# Designing a nanobody against a heme NO-binding protein

The starting design is a 126-residue nanobody modelled against a heme NO-binding domain-containing protein from Arcobacteraceae. All structures and binding effects here come from computation rather than measurement.

Target sequence: MRGVIFTEMIEFVEEALGYEVADKMIEKAHLDNGGAFSQGGNYPFDQMVKMLTALSEITGKPPHELLFIFGEHLFSILVKLYGKDIKNAGSALDFIDSVEEYVHVEVKKLYPDADLPKFTTEEKDENHLVLVYESNKKLESFAKGLITACGKFFNEPLNVNDEIINETPHQVRFTITRV

Starting nanobody: QVQLQESGGGLVQAGGSLRLSCAASGNIRFIFEMGWYRQAPGKERELVASIFADGYTDYADSVKGRFTISRDNAKNTVYLQMNSLKPEDTAVYYCAAESFLLAIIFFPTDDDIYYWGQGTQVTVSS

Numbering is sequential along each chain, not by an antibody scheme. The long CDR3 loop lays hydrophobic side chains against the target's helices, while CDR1 lies along target Y82, F95 and Y102, and CDR2 meets target Q39 and G40. Binder E33 and E98 form salt bridges with target R2. Each design below mutates the parent sequence, meaning the best binder so far.

## 1. I31R

In CDR1, I31 hydrogen-bonds through its backbone to target Y82. Arginine here is predicted to diminish binding. The model cannot place this design with confidence, so its contacts offer no explanation, and the parent sequence stays.

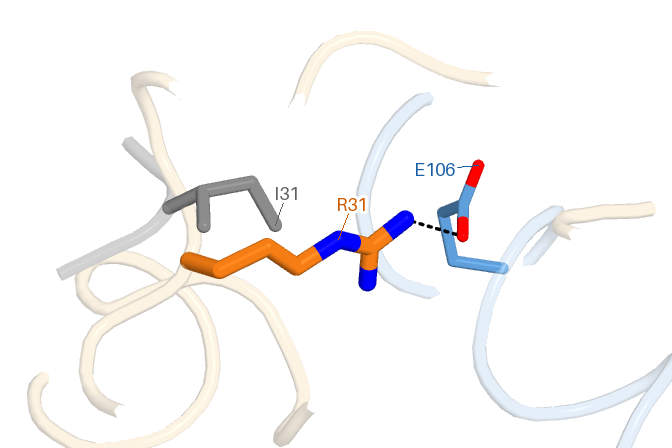
I31R near target E106, with the old side chain gray, the new one orange and target residues blue. The close-ups each come from a single predicted structure, whose polar contacts are dashed; the text goes by what most predictions agree on, which may be fewer bonds.

## 2. T109M

T109 in CDR3 makes a backbone-to-backbone hydrogen bond with target M1. Methionine leaves predicted binding about the same and is not kept. It only grazes target M1, while binder D112 gains packing on target R2. The lost hydrogen bond appears to be dispensable or offset.

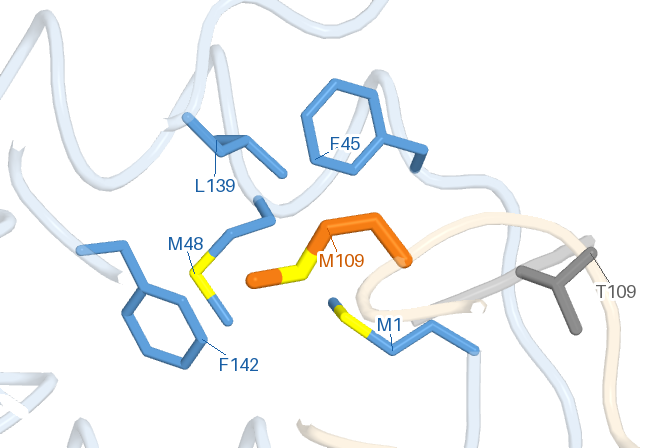
T109M with target M1, F45 and L139, the old binder overlaid on the new pose.

## 3. P108G

P108 in CDR3 packs against target M1 and L139. With glycine, the design is predicted to bind far more tightly and becomes the parent sequence. The G108 backbone hydrogen-bonds to target K137, and binder F100 gains packing on target V4 and I5. Glycine has no side chain and allows unusual backbone angles, which probably helps the loop settle.

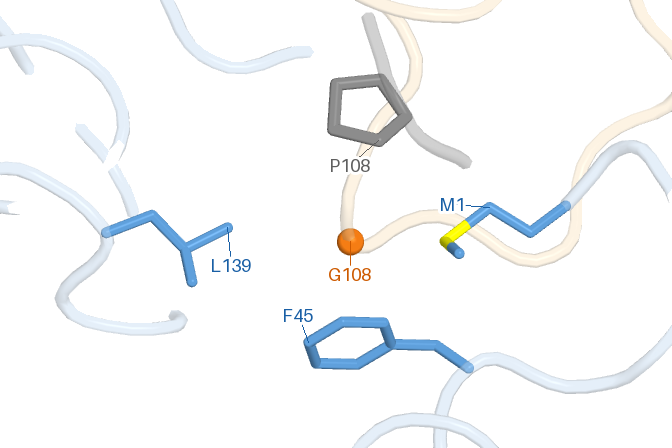
P108G with target M1, F45 and L139, the old binder overlaid on the new pose.

## 4. F32Y

F32 in CDR1 rests on target V4 and L81, its backbone hydrogen-bonded to target Y82. Tyrosine is predicted to boost binding and is carried forward. Y32 keeps the packing and hydrogen-bonds to target Q39 instead, while binder N27 and R29 gain backbone hydrogen bonds to target Y102. A polar group may suit this spot better than a purely hydrophobic one.

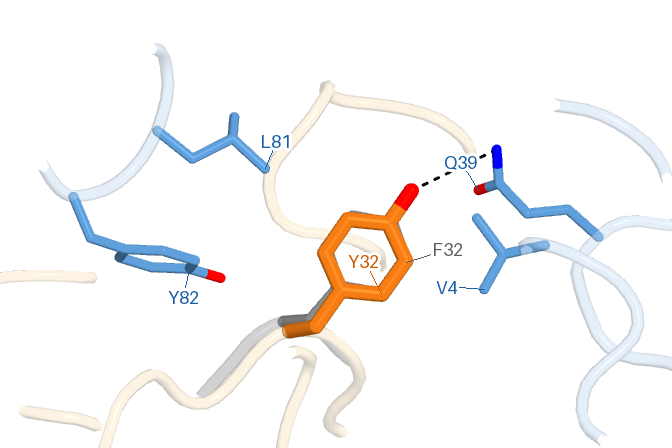
F32Y with target V4, Q39, L81 and Y82.

## 5. Y32I

Y32 in CDR1 touches target V4 and L81 and hydrogen-bonds to target Q39. The isoleucine design is less likely to bind, by the model, so tyrosine stays. I32 keeps target L81 and makes a backbone hydrogen bond to target Y82, but loses the other contacts. Its lack of a polar group is a plausible cause.

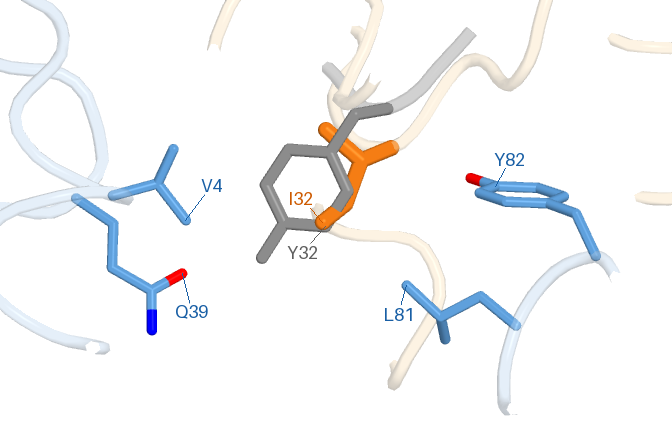
Y32I with target V4, Q39, L81 and Y82.

## 6. F107L

In the parent sequence, F107 of CDR3 occupies a pocket lined by target M1, I5, F45, M48, L67, F70, L139 and F142. Leucine is predicted to diminish binding and is dropped. It no longer reaches target F45, M48, L67 or F70, suggesting that hydrophobicity is not enough without the size to fill the pocket.

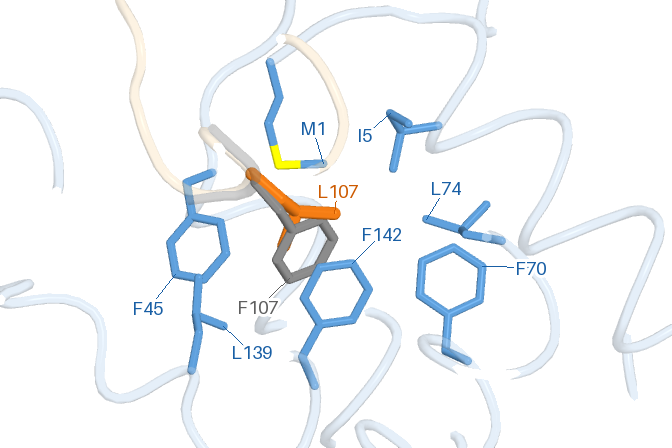
F107L with target M1, I5, F45, F70, L139 and F142.

## 7. D54F

D54 in CDR2 hydrogen-bonds to target Q39. The phenylalanine design is predicted to bind more weakly, so aspartate remains. F54 packs on target L81 instead, and binder N27 and R29 lose hydrogen bonds to target Y102. The bulky ring may shift the neighboring CDR1 loop.

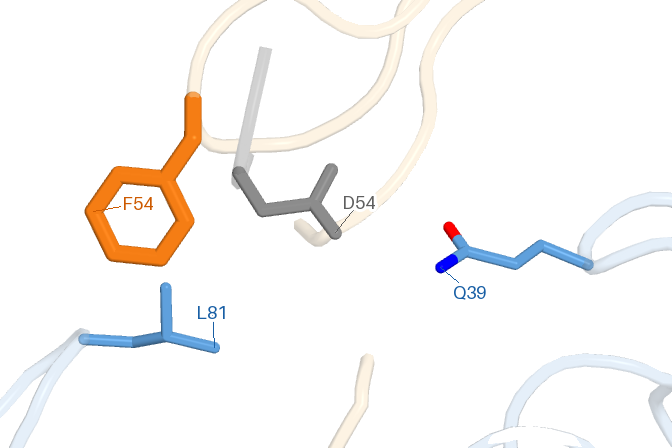
D54F with target Q39 and L81.

## 8. Y114L

Y114 in CDR3 packs on and hydrogen-bonds to target R2, and its backbone bonds to target Y111. Leucine makes binding less likely, by the model, and is set aside. Only the packing on target R2 survives. A polar aromatic ring is probably a better partner for arginine's charged group than an aliphatic side chain.

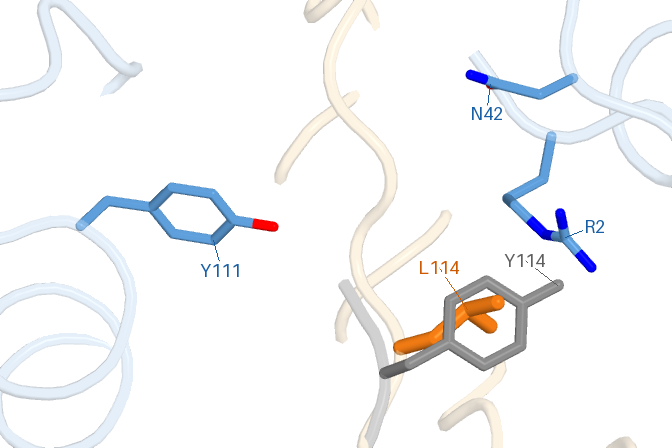
Y114L with target R2, N42 and Y111.

## 9. R29I

R29 in CDR1 hydrogen-bonds to the side chain and backbone of target S98. It also packs on target Y102, bonding to it through its own backbone. Predicted binding weakens with isoleucine, so arginine is retained. I29 still packs on target Y102 but makes none of these hydrogen bonds, suggesting that the site rewards a long polar side chain.

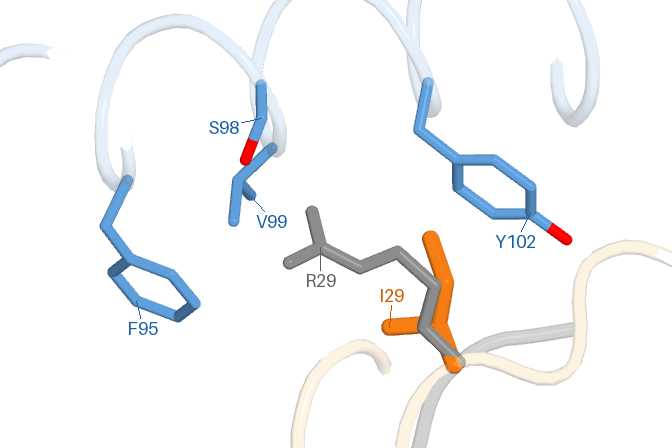
R29I with target F95, S98, V99 and Y102.

## 10. F30I

F30 in CDR1 nestles among target L78, Y82, D85, I86 and F95. With isoleucine, the design is predicted to bind far more weakly and is discarded. I30 contacts only target Y82, and binder N27 loses its hold on target Y102. The broad ring probably anchors CDR1 in a way that a shorter, branched side chain cannot.

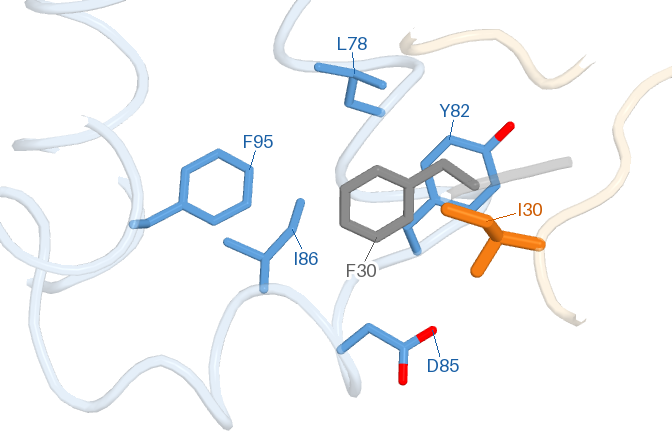
F30I with target L78, Y82, D85, I86 and F95.

## 11. D110Y

D110 in CDR3 hydrogen-bonds to the backbone of target F45. Tyrosine is predicted to diminish binding sharply, and the parent sequence stands. Y110 gives up that bond and packs on target L116, while binder A103 loses contact with target I5. A small carboxylate is well suited to accepting a backbone hydrogen bond, and may pin this part of the loop.

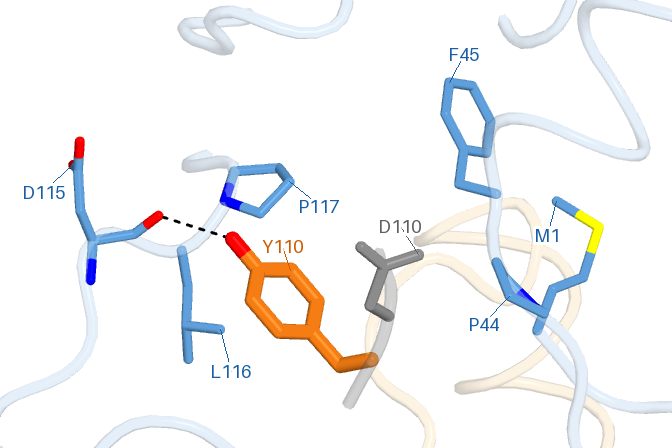
D110Y with target M1, P44, F45 and L116.

## 12. G108E

G108 in CDR3 contributes a backbone hydrogen bond to target K137. The glutamate design is less likely to bind, by the model, and is not kept. E108 packs on target F45, P117, K137 and L139 and hydrogen-bonds to target Y133 and S135. These gains may not repay the cost of partly burying a charge and restricting the backbone.

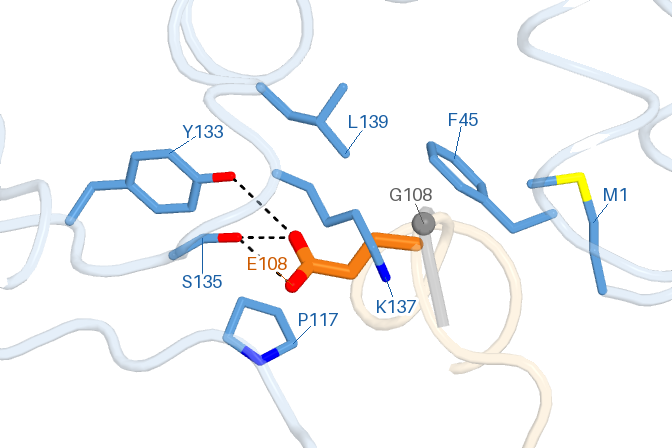
G108E with target F45, P117, Y133, S135, K137 and L139.

## 13. F107A

F107 in CDR3 fills the hydrophobic pocket that includes target F45, F70 and F142. Alanine is predicted to diminish binding, so phenylalanine stays. A107 merely brushes target M1, F45 and F142. As with leucine, an underfilled pocket is the likely reason.

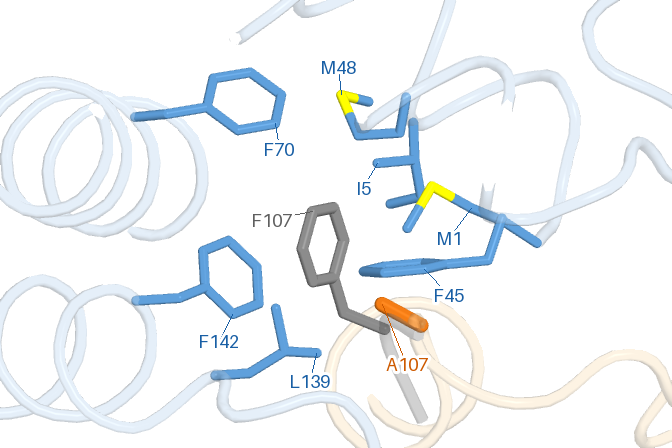
F107A with target M1, F45, F70 and F142.

## 14. G108I

G108 in CDR3 meets target K137 through its backbone. Isoleucine makes the design far less likely to bind, by the model, and glycine remains. I108 packs on target Y133 and F142 and forms backbone hydrogen bonds to target Y133 and S135, while binder F106 and F107 now bond to target K137. The branched side chain seems to force a less favorable loop arrangement.

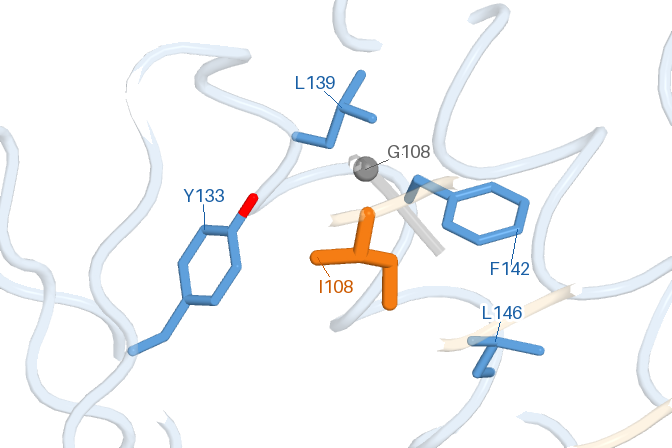
G108I with target Y133, L139 and F142, the old binder overlaid on the new pose.

## 15. L101F

L101 in CDR3 packs on target V99. The phenylalanine design is predicted to bind much more weakly and is dropped. F101 adds contacts with target F95 and Y102, but binder N27 and R29 lose hydrogen bonds to target Y102. The larger ring may crowd the surface that CDR1 uses.

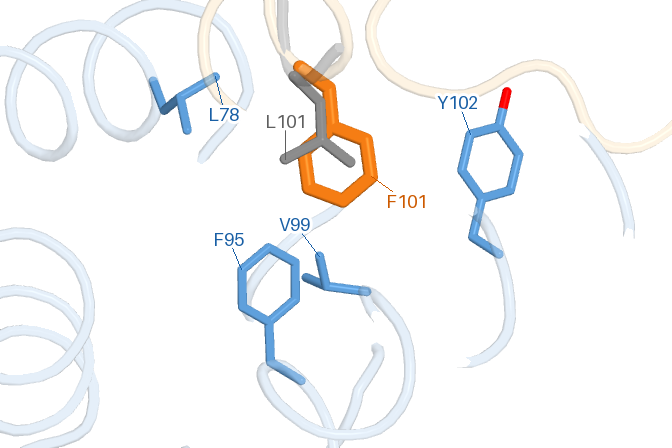
L101F with target L78, F95, V99 and Y102.

## 16. F106I

F106 in CDR3 lies against target V103, V107, L116 and P117. Isoleucine is predicted to diminish binding and is not carried forward. I106 retains only a glancing contact with target L116, so it is probably too short to cover this hydrophobic patch.

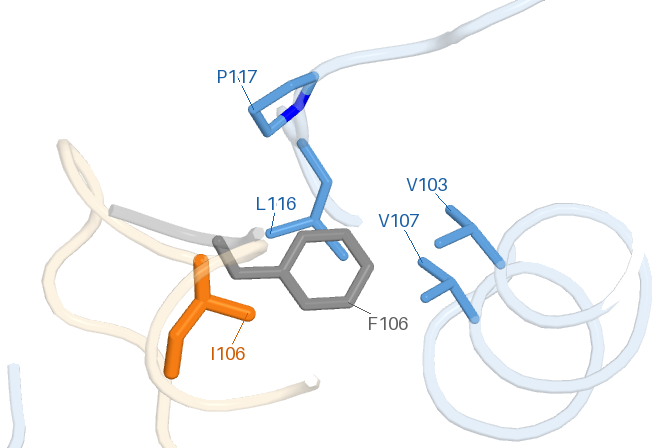
F106I with target V103, V107, L116 and P117.

## 17. Y32N

Y32 in CDR1 packs on target V4 and L81 and hydrogen-bonds to target Q39. With asparagine, the design is predicted to bind more tightly and becomes the parent sequence. N32 only skims target V4 and Y82, and both it and binder D54 lack hydrogen bonds to target Q39. However, binder F30 and F100 gain contacts with target Y82, and binder A53 with target L81. Asparagine's own contacts do not explain the gain, but a small polar residue may let its neighbors sit closer.

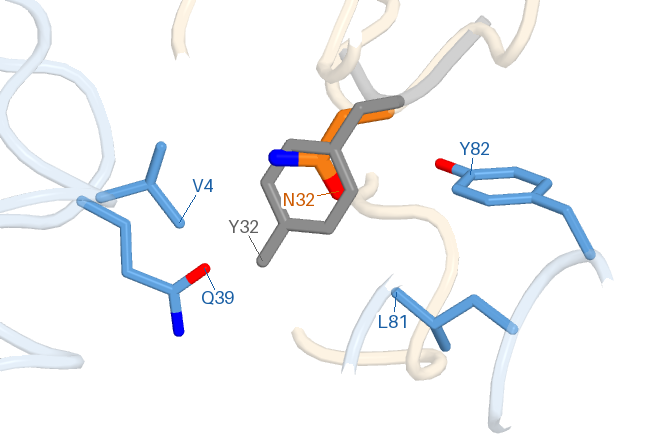
Y32N with target V4, Q39, L81 and Y82.

## The final design

The best design carries F32N/P108G relative to the start. It is predicted to bind far more tightly than the starting nanobody, and its interface is modelled with confidence.

Final sequence: QVQLQESGGGLVQAGGSLRLSCAASGNIRFINEMGWYRQAPGKERELVASIFADGYTDYADSVKGRFTISRDNAKNTVYLQMNSLKPEDTAVYYCAAESFLLAIIFFGTDDDIYYWGQGTQVTVSS

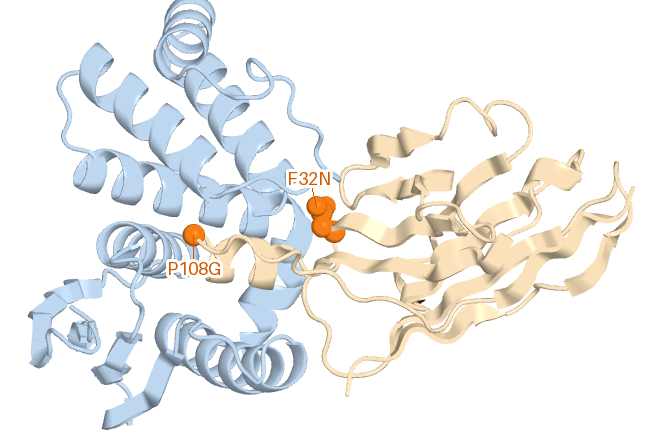
The final complex, with the target pale blue, the binder pale orange and side chains that differ from the start as orange spheres.

## What the predictions favor

The predictions favor large aromatic side chains at the hydrophobic anchors. Binder F107 fills the pocket around target F45, F70 and F142, binder F30 covers target Y82, I86 and F95, and binder F106 lies by target V107. Smaller replacements diminish predicted binding at each, most severely at position 30.

Around these anchors, the model prefers binder D110 against the backbone of target F45, binder R29 beside target S98 and Y102, and binder Y114 against target R2. Binder position 108 does best as glycine, and position 32 as a polar residue, with asparagine ahead of tyrosine.

The changes to avoid, by the model, are shrinking the anchors, adding a side chain at position 108, placing arginine at position 31, and introducing aromatic bulk at positions 54, 101 or 110. Extra contacts at one residue are a poor guide, since both mutations in the final design make a side chain smaller and appear to help the surrounding loops fit.